User: How can a small helical binder grip a site that mixes exposed loop backbone, charged side chains and patches of hydrophobic surface? The target is a bacterial XdhC Rossmann domain-containing protein.

Target: MVLAGAVHVAQPLARMASYAGFTVSVVDPREAFNTEARFPGMDRLLSWPDAAMENLGLDHRTAVVILTHDPKLDDPALVAALSSPAFYIGALGSRMNQAKRLERMIEAGFDEATLARIHGPVGLDIGARTPEEIAAAIMAEVIRELRRDPS

Starting minibinder: MTIAERFERAKDSPERLAELAERLAERVRRGELSEDERDEIVGELEGLVSRDDPRLVAAAISLAAVLAEKGEQAYATLYWEARDVALILEAQ

Co-folded model of the target and the binder:
Amino acid sequence: MVLAGAVHVAQPLARMASYAGFTVSVVDPREAFNTEARFPGMDRLLSWPDAAMENLGLDHRTAVVILTHDPKLDDPALVAALSSPAFYIGALGSRMNQAKRLERMIEAGFDEATLARIHGPVGLDIGARTPEEIAAAIMAEVIRELRRDPS
Amino acid sequence: MTIAERFERAKDSPERLAELAERLAERVRRGELSEDERDEIVGELEGLVSRDDPRLVAAAISLAAVLAEKGEQAYATLYWEARDVALILEAQ
């Protein structure tokens, strides 16, 4: 699992995913966010999301979760994820943010079938309020997609 | 004047943004805004979080909190990100 954004919600999500048997990488170039203290024992990458995803090598067993609202971080991560066979692509944000993001990705040349791979707003809609509950909602959506029968 | 125009006029002044945010927060508490208007406010707040000015983010946090209290799950994720950005960038 690749987490793009070393934000508060990423902390419980990284722990849950690691406990569930995922290899977790936390990607954020902002040193103030992406610290050992906030992500103890995690693979932390202090690079831009597109560079980090290229180096990690996204495959069909990879989940990508985008955890910021910043197009400067989000858009390169989405471009890399959409150009890969990752089984899950989730993006944090309201329906309004998702609509604006999809408009930018269409302008970047992605078709609607490709963009339909993005789970946004990220996570199952369970009324989650706390960072831990939000992380649980995301984890459940990732697992559901991992276990989906492609027929 | 639309919500987007109000935010555009306030976007470069933490003081103006705080005044706008407080007025909008009060309207949300009173139930005076439609779902579409609340969604538009959330969209504007998401744009503010992407900026590297913690004073602008801090000015809007109380509005994000009020929206998260009654709103959709995505409003709660916005609140936690805004709080994280404001606290971490303020400490720098």

Model: It has to replace the water around polar groups with suitable partners while covering nonpolar surface. All structures and binding outcomes here are computed, not measured. Each design is compared with the best so far, the working design.

User: What does E69L do, in binder helix 4?

Model: The modelled interaction gets weaker. Glu69's backbone hydrogen-bonds to target Arg129, whereas leucine only grazes that residue. An acid probably suits this positive neighbor better.

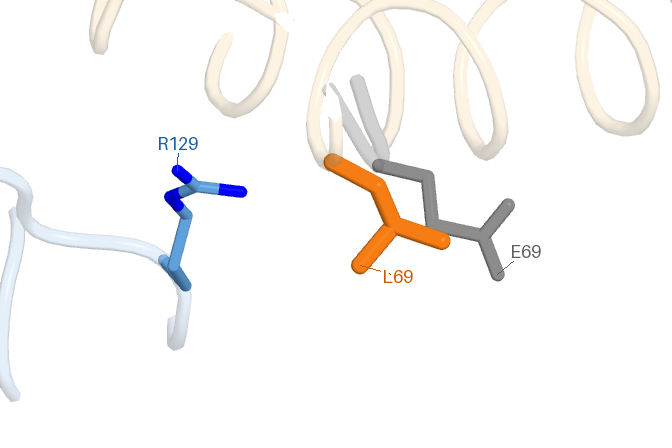
E69L beside Arg129, with the old side chain gray, the new one orange and target residues blue. Each close-up shows one of several predicted models, with close polar atoms joined by dashes; some don't hold up in repeat predictions, and the text doesn't count them.

User: And T77V, in helix 5?

Model: Predicted binding is essentially unchanged. Both side chains rest against target Leu92 and Ile134, so the hydroxyl seems dispensable. Threonine stays for now.

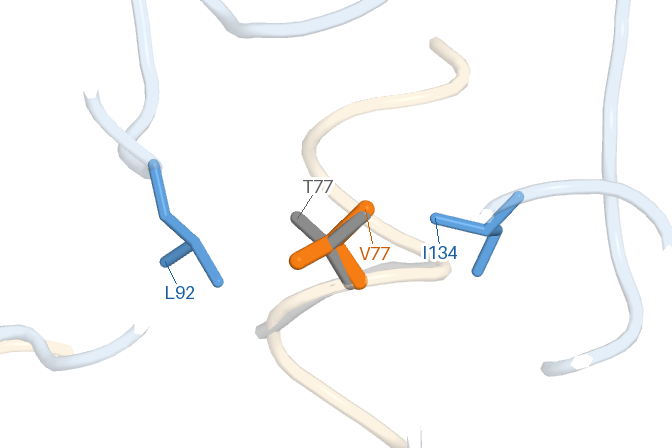
T77V with target Leu92 and Ile134.

User: What about A68R, Q73M and L78F together?

Model: They are expected to make little difference and are not kept. Methionine trades Gln73's hydrogen bonds to the backbone of target Leu124, Ile126, Gly127 and Ala128 for nonpolar contact with Val122, Ala128 and Ile134. Arg68 retains a backbone bond to target Arg129, and Phe78 loosens contact with target His69. Gains and losses may cancel.

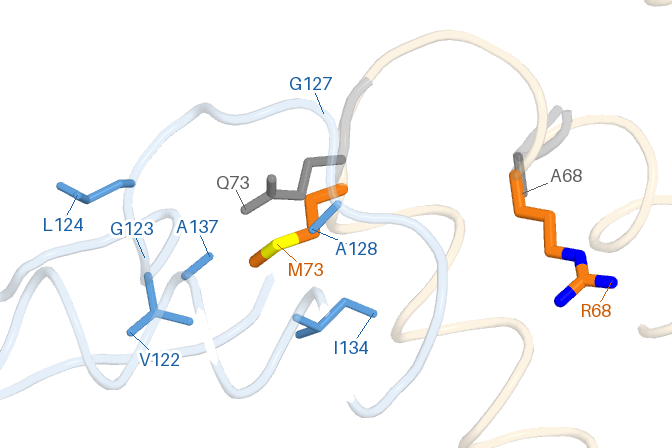
Q73M and A68R with target residues including Val122, Ala128 and Ile134.

User: How does Q92A fare, at the binder's tip?

Model: It is a predicted loss. Gln92 lies against target Ala32, while alanine, presumably too short, finds no lasting partner.

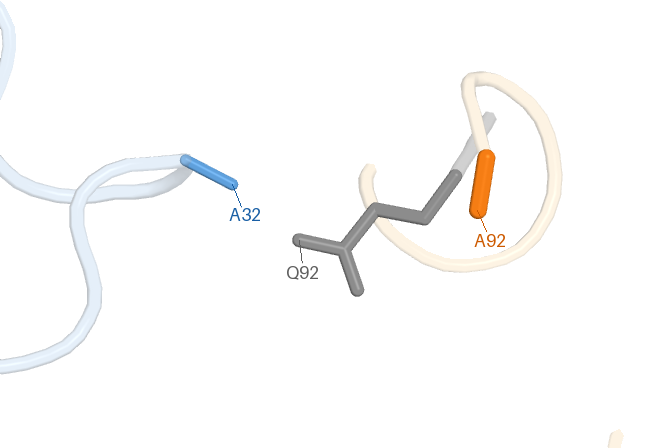
Q92A with target Ala32.

User: What happens with Q73E, in helix 5?

Model: It is expected to be a much weaker binder. No reliable pose emerges, so the new contacts are unknown. Glutamine's amide can donate hydrogen bonds to the target's loop backbone; glutamate cannot, and probably brings an unsatisfied charge.

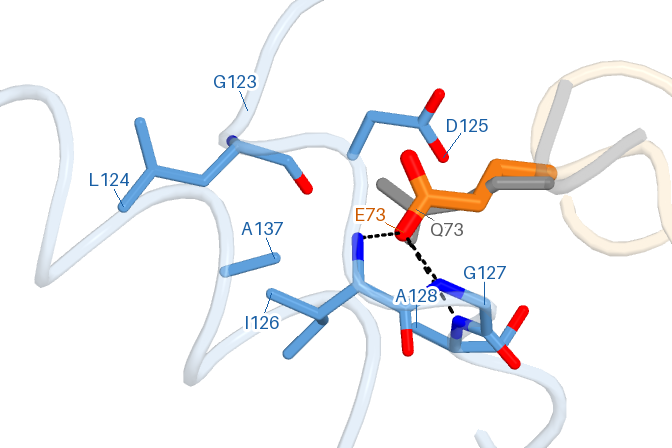
Q73E with the target loop from Gly123 to Ala128.

User: And E81W, further along that helix?

Model: The modelled interaction holds about level, so glutamate stays. Tryptophan gives up Glu81's hydrogen bonds to target His69 but still touches it and bonds to the backbone of target Thr68, apparently an even trade.

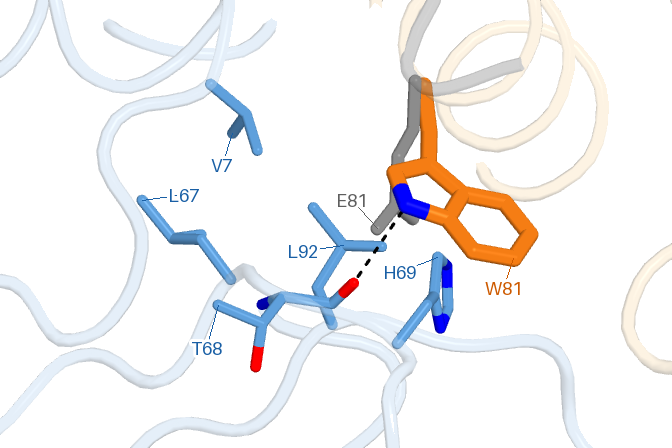
E81W with target Thr68, His69 and Leu92.

User: What about combining A76S, T77V and I88Y?

Model: This is predicted to bind more tightly and becomes the working design. Ser76 still meets target Arg129, and Val77 keeps target Leu92 and Ile134. Where Ile88 touched target Ala32 and Phe33, tyrosine lies against Arg30 and Phe33, plausible partners for an aromatic ring. Binder Asp84 also gains a hydrogen bond to target His8. T77V alone was neutral, but no single mutation can be credited.

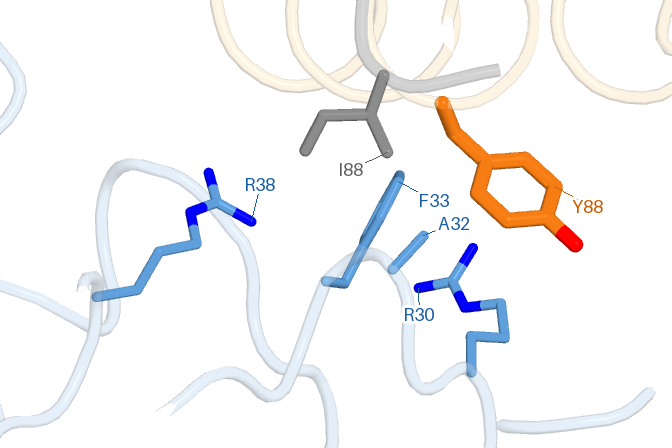
I88Y with target Arg30, Ala32 and Phe33.

User: What does E46R do, in helix 3?

Model: It is expected to hurt badly. Glu46 hydrogen-bonds to the side chain and backbone of target Ser94 and touches Asn97. Arginine instead lies against target His69 and Asp70, and the binder shifts, suggesting that the Ser94 bonds hold it in register.

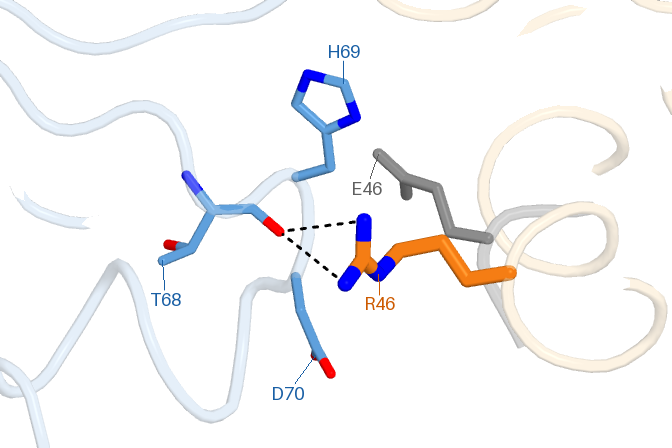
E46R with target His69 and Asp70, the old binder overlaid on the new pose.

User: And E46F?

Model: The modelled interaction gets much weaker. Phenylalanine cannot make the Ser94 bonds and settles against target His69. The binder shifts again, and its Asp84 loses target Val7 and His8. Charge reversal is evidently not needed to disrupt this position.

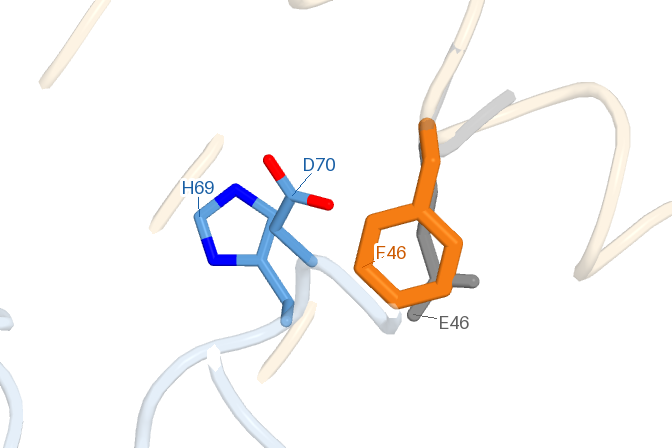
E46F with target His69 and Asp70, the old binder superimposed on the new pose.

User: How does E81Q fare?

Model: It is a predicted gain and is carried forward. In the working design Glu81 only leans on target His69; glutamine reaches target Leu92 too. A neutral amide probably sits more comfortably beside that hydrophobic residue, though tryptophan's result suggests that removing charge is not enough.

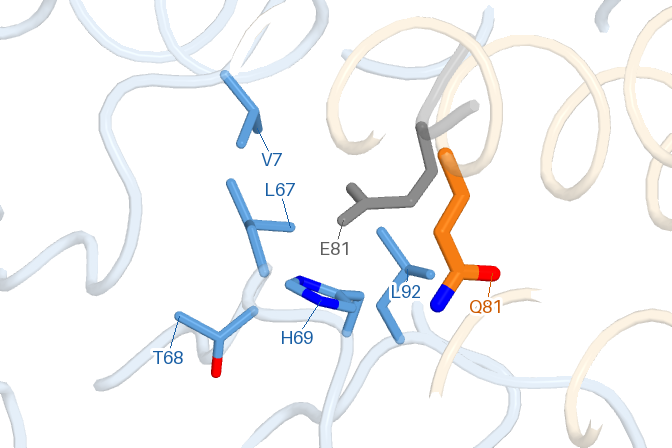
E81Q with target His69 and Leu92.

User: What about E46T, V77I and W80M?

Model: Together they are predicted to bind far more weakly, with no dependable pose. They disturb Glu46's bonds to target Ser94, Val77's fit against target Leu92 and Ile134, and Trp80's contacts with target His8, Pro131 and the Arg129 backbone. The earlier results make position 46 a suspect, but the blame cannot be divided.

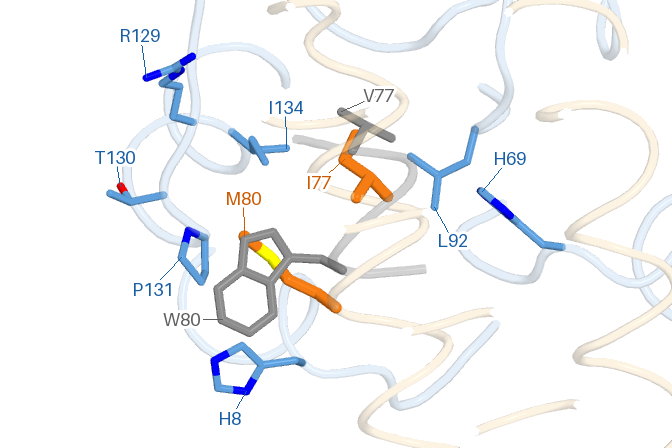
W80M and V77I with target His8, Leu92, Pro131 and Ile134.

User: And D84E, in helix 5?

Model: This is expected to be a weaker binder. Glutamate keeps target Val7 and the bond to the His8 backbone, but loses Asp84's other contacts with His8. The extra methylene probably misplaces the carboxylate.

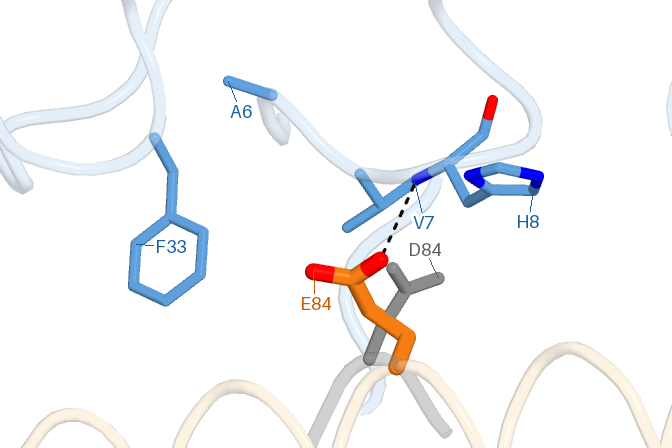
D84E with target Val7 and His8.

User: What does A68R do on its own, in helix 4?

Model: The modelled interaction gets stronger, and this becomes the working design. Ala68 now only brushes target Arg129, whereas arginine hydrogen-bonds to its backbone, which apparently outweighs the nearby like charge. The earlier neutral result involved other mutations and a different background.

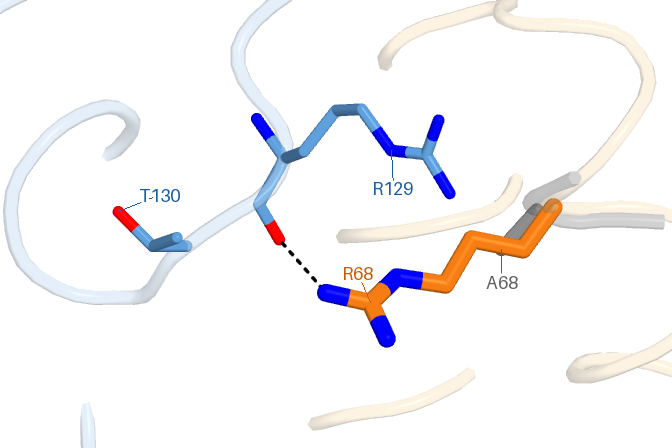
A68R with target Arg129 and Thr130.

User: And L87A, late in helix 5?

Model: No real change is predicted, and leucine stays. It only skims target His8 and Phe33, and alanine still skims Phe33, so there seems little to lose.

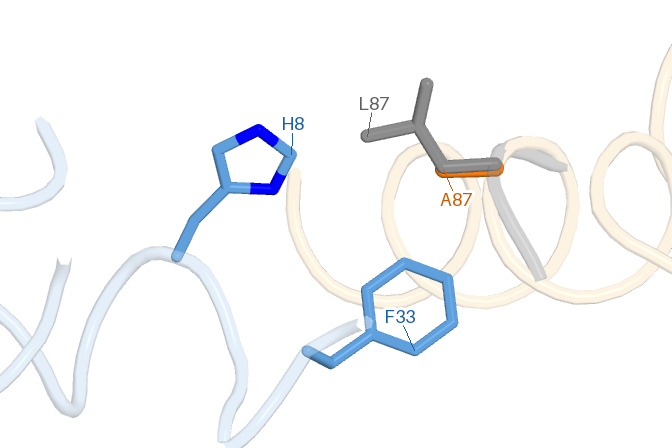
L87A with target His8 and Phe33.

User: What happens with Q81D?

Model: It is a large predicted loss. Aspartate hydrogen-bonds to target His69 but no longer reaches target Leu92, and binder Glu46 loses contacts with target Ser94. New salt bridges elsewhere do not compensate. A short, charged side chain seems poorly suited here.

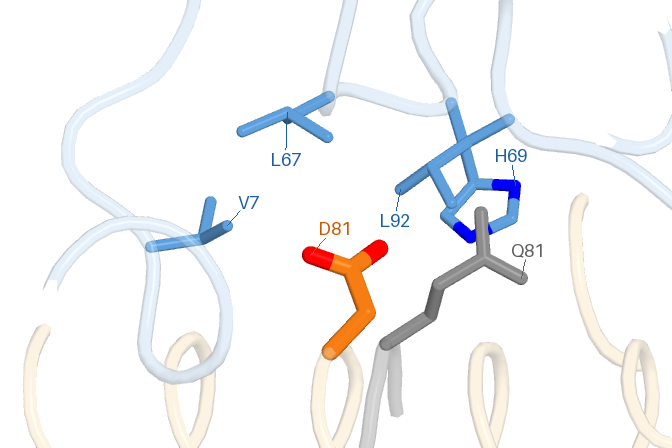
Q81D with target His69 and Leu92.

User: How about V49Y, in helix 3?

Model: It is predicted to bind much more weakly. Valine hardly reaches target His69, while tyrosine presses against it, and Glu46 again loses contacts with target Ser94. The ring may nudge the helix out of place.

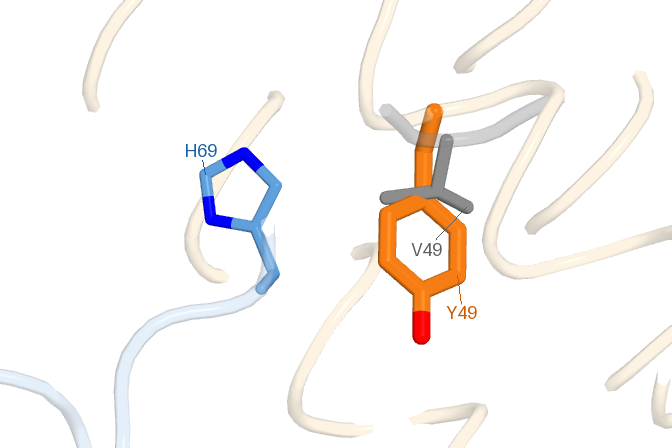
V49Y with target His69.

User: And D39V, R68V and V77S together?

Model: They are expected to hurt considerably. Val39 forfeits the salt bridge to target Arg95, Val68 loses the bond to the Arg129 backbone, and Ser77 keeps target Leu92 but not Ile134. Any of these could contribute.

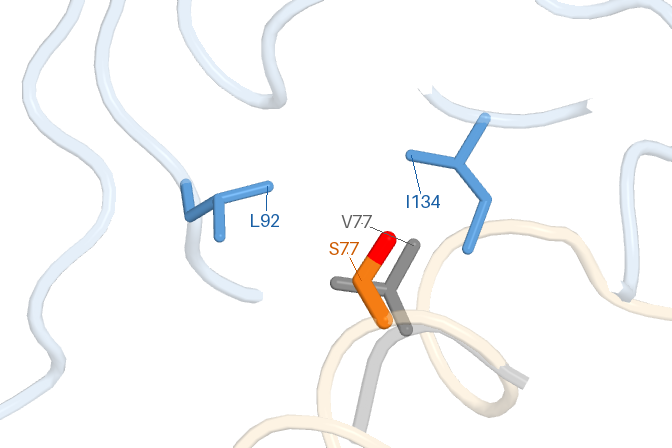
V77S with target Leu92 and Ile134.

User: Which design comes out best?

Model: The one carrying A68R, A76S, T77V, E81Q and I88Y. It is predicted to bind much more tightly than the start, with a confidently modelled interface.

Its sequence: MTIAERFERAKDSPERLAELAERLAERVRRGELSEDERDEIVGELEGLVSRDDPRLVAAAISLAAVLREKGEQAYSVLYWQARDVALYLEAQ

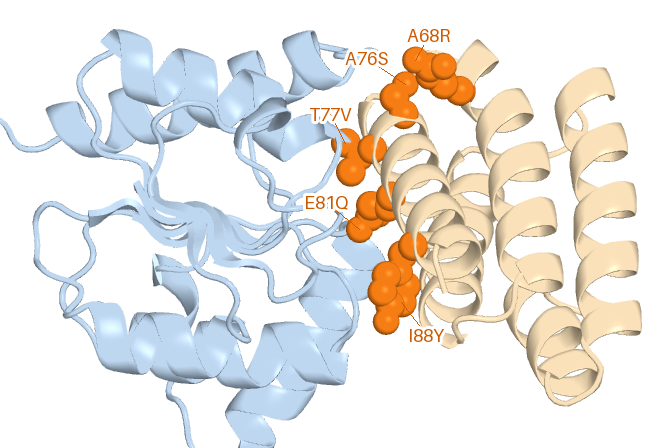
The final complex, with the target pale blue, the binder pale orange and mutated side chains as orange spheres.

User: So what does this target want from a binder?

Model: The predictions favor precisely placed polar groups: Glu46 for target Ser94, Gln73 for the loop backbone from Leu124 to Ala128, and the short acid Asp84 for His8. Around target Arg129 they favor binder Arg68 and Glu69, and beside target His69 and Leu92, neutral Gln81. Valine or threonine at binder position 77 covers target Leu92 and Ile134. Binder Asp39, Trp80 and Tyr88 make plausible contacts, though none is tested alone.

They disfavor replacing Glu46 with arginine or phenylalanine, leucine at 69, glutamate at 73 or 84, aspartate at 81, alanine at 92 and a bulky ring at 49. Added contact with target His69 is a poor bargain when it costs the hold on Ser94.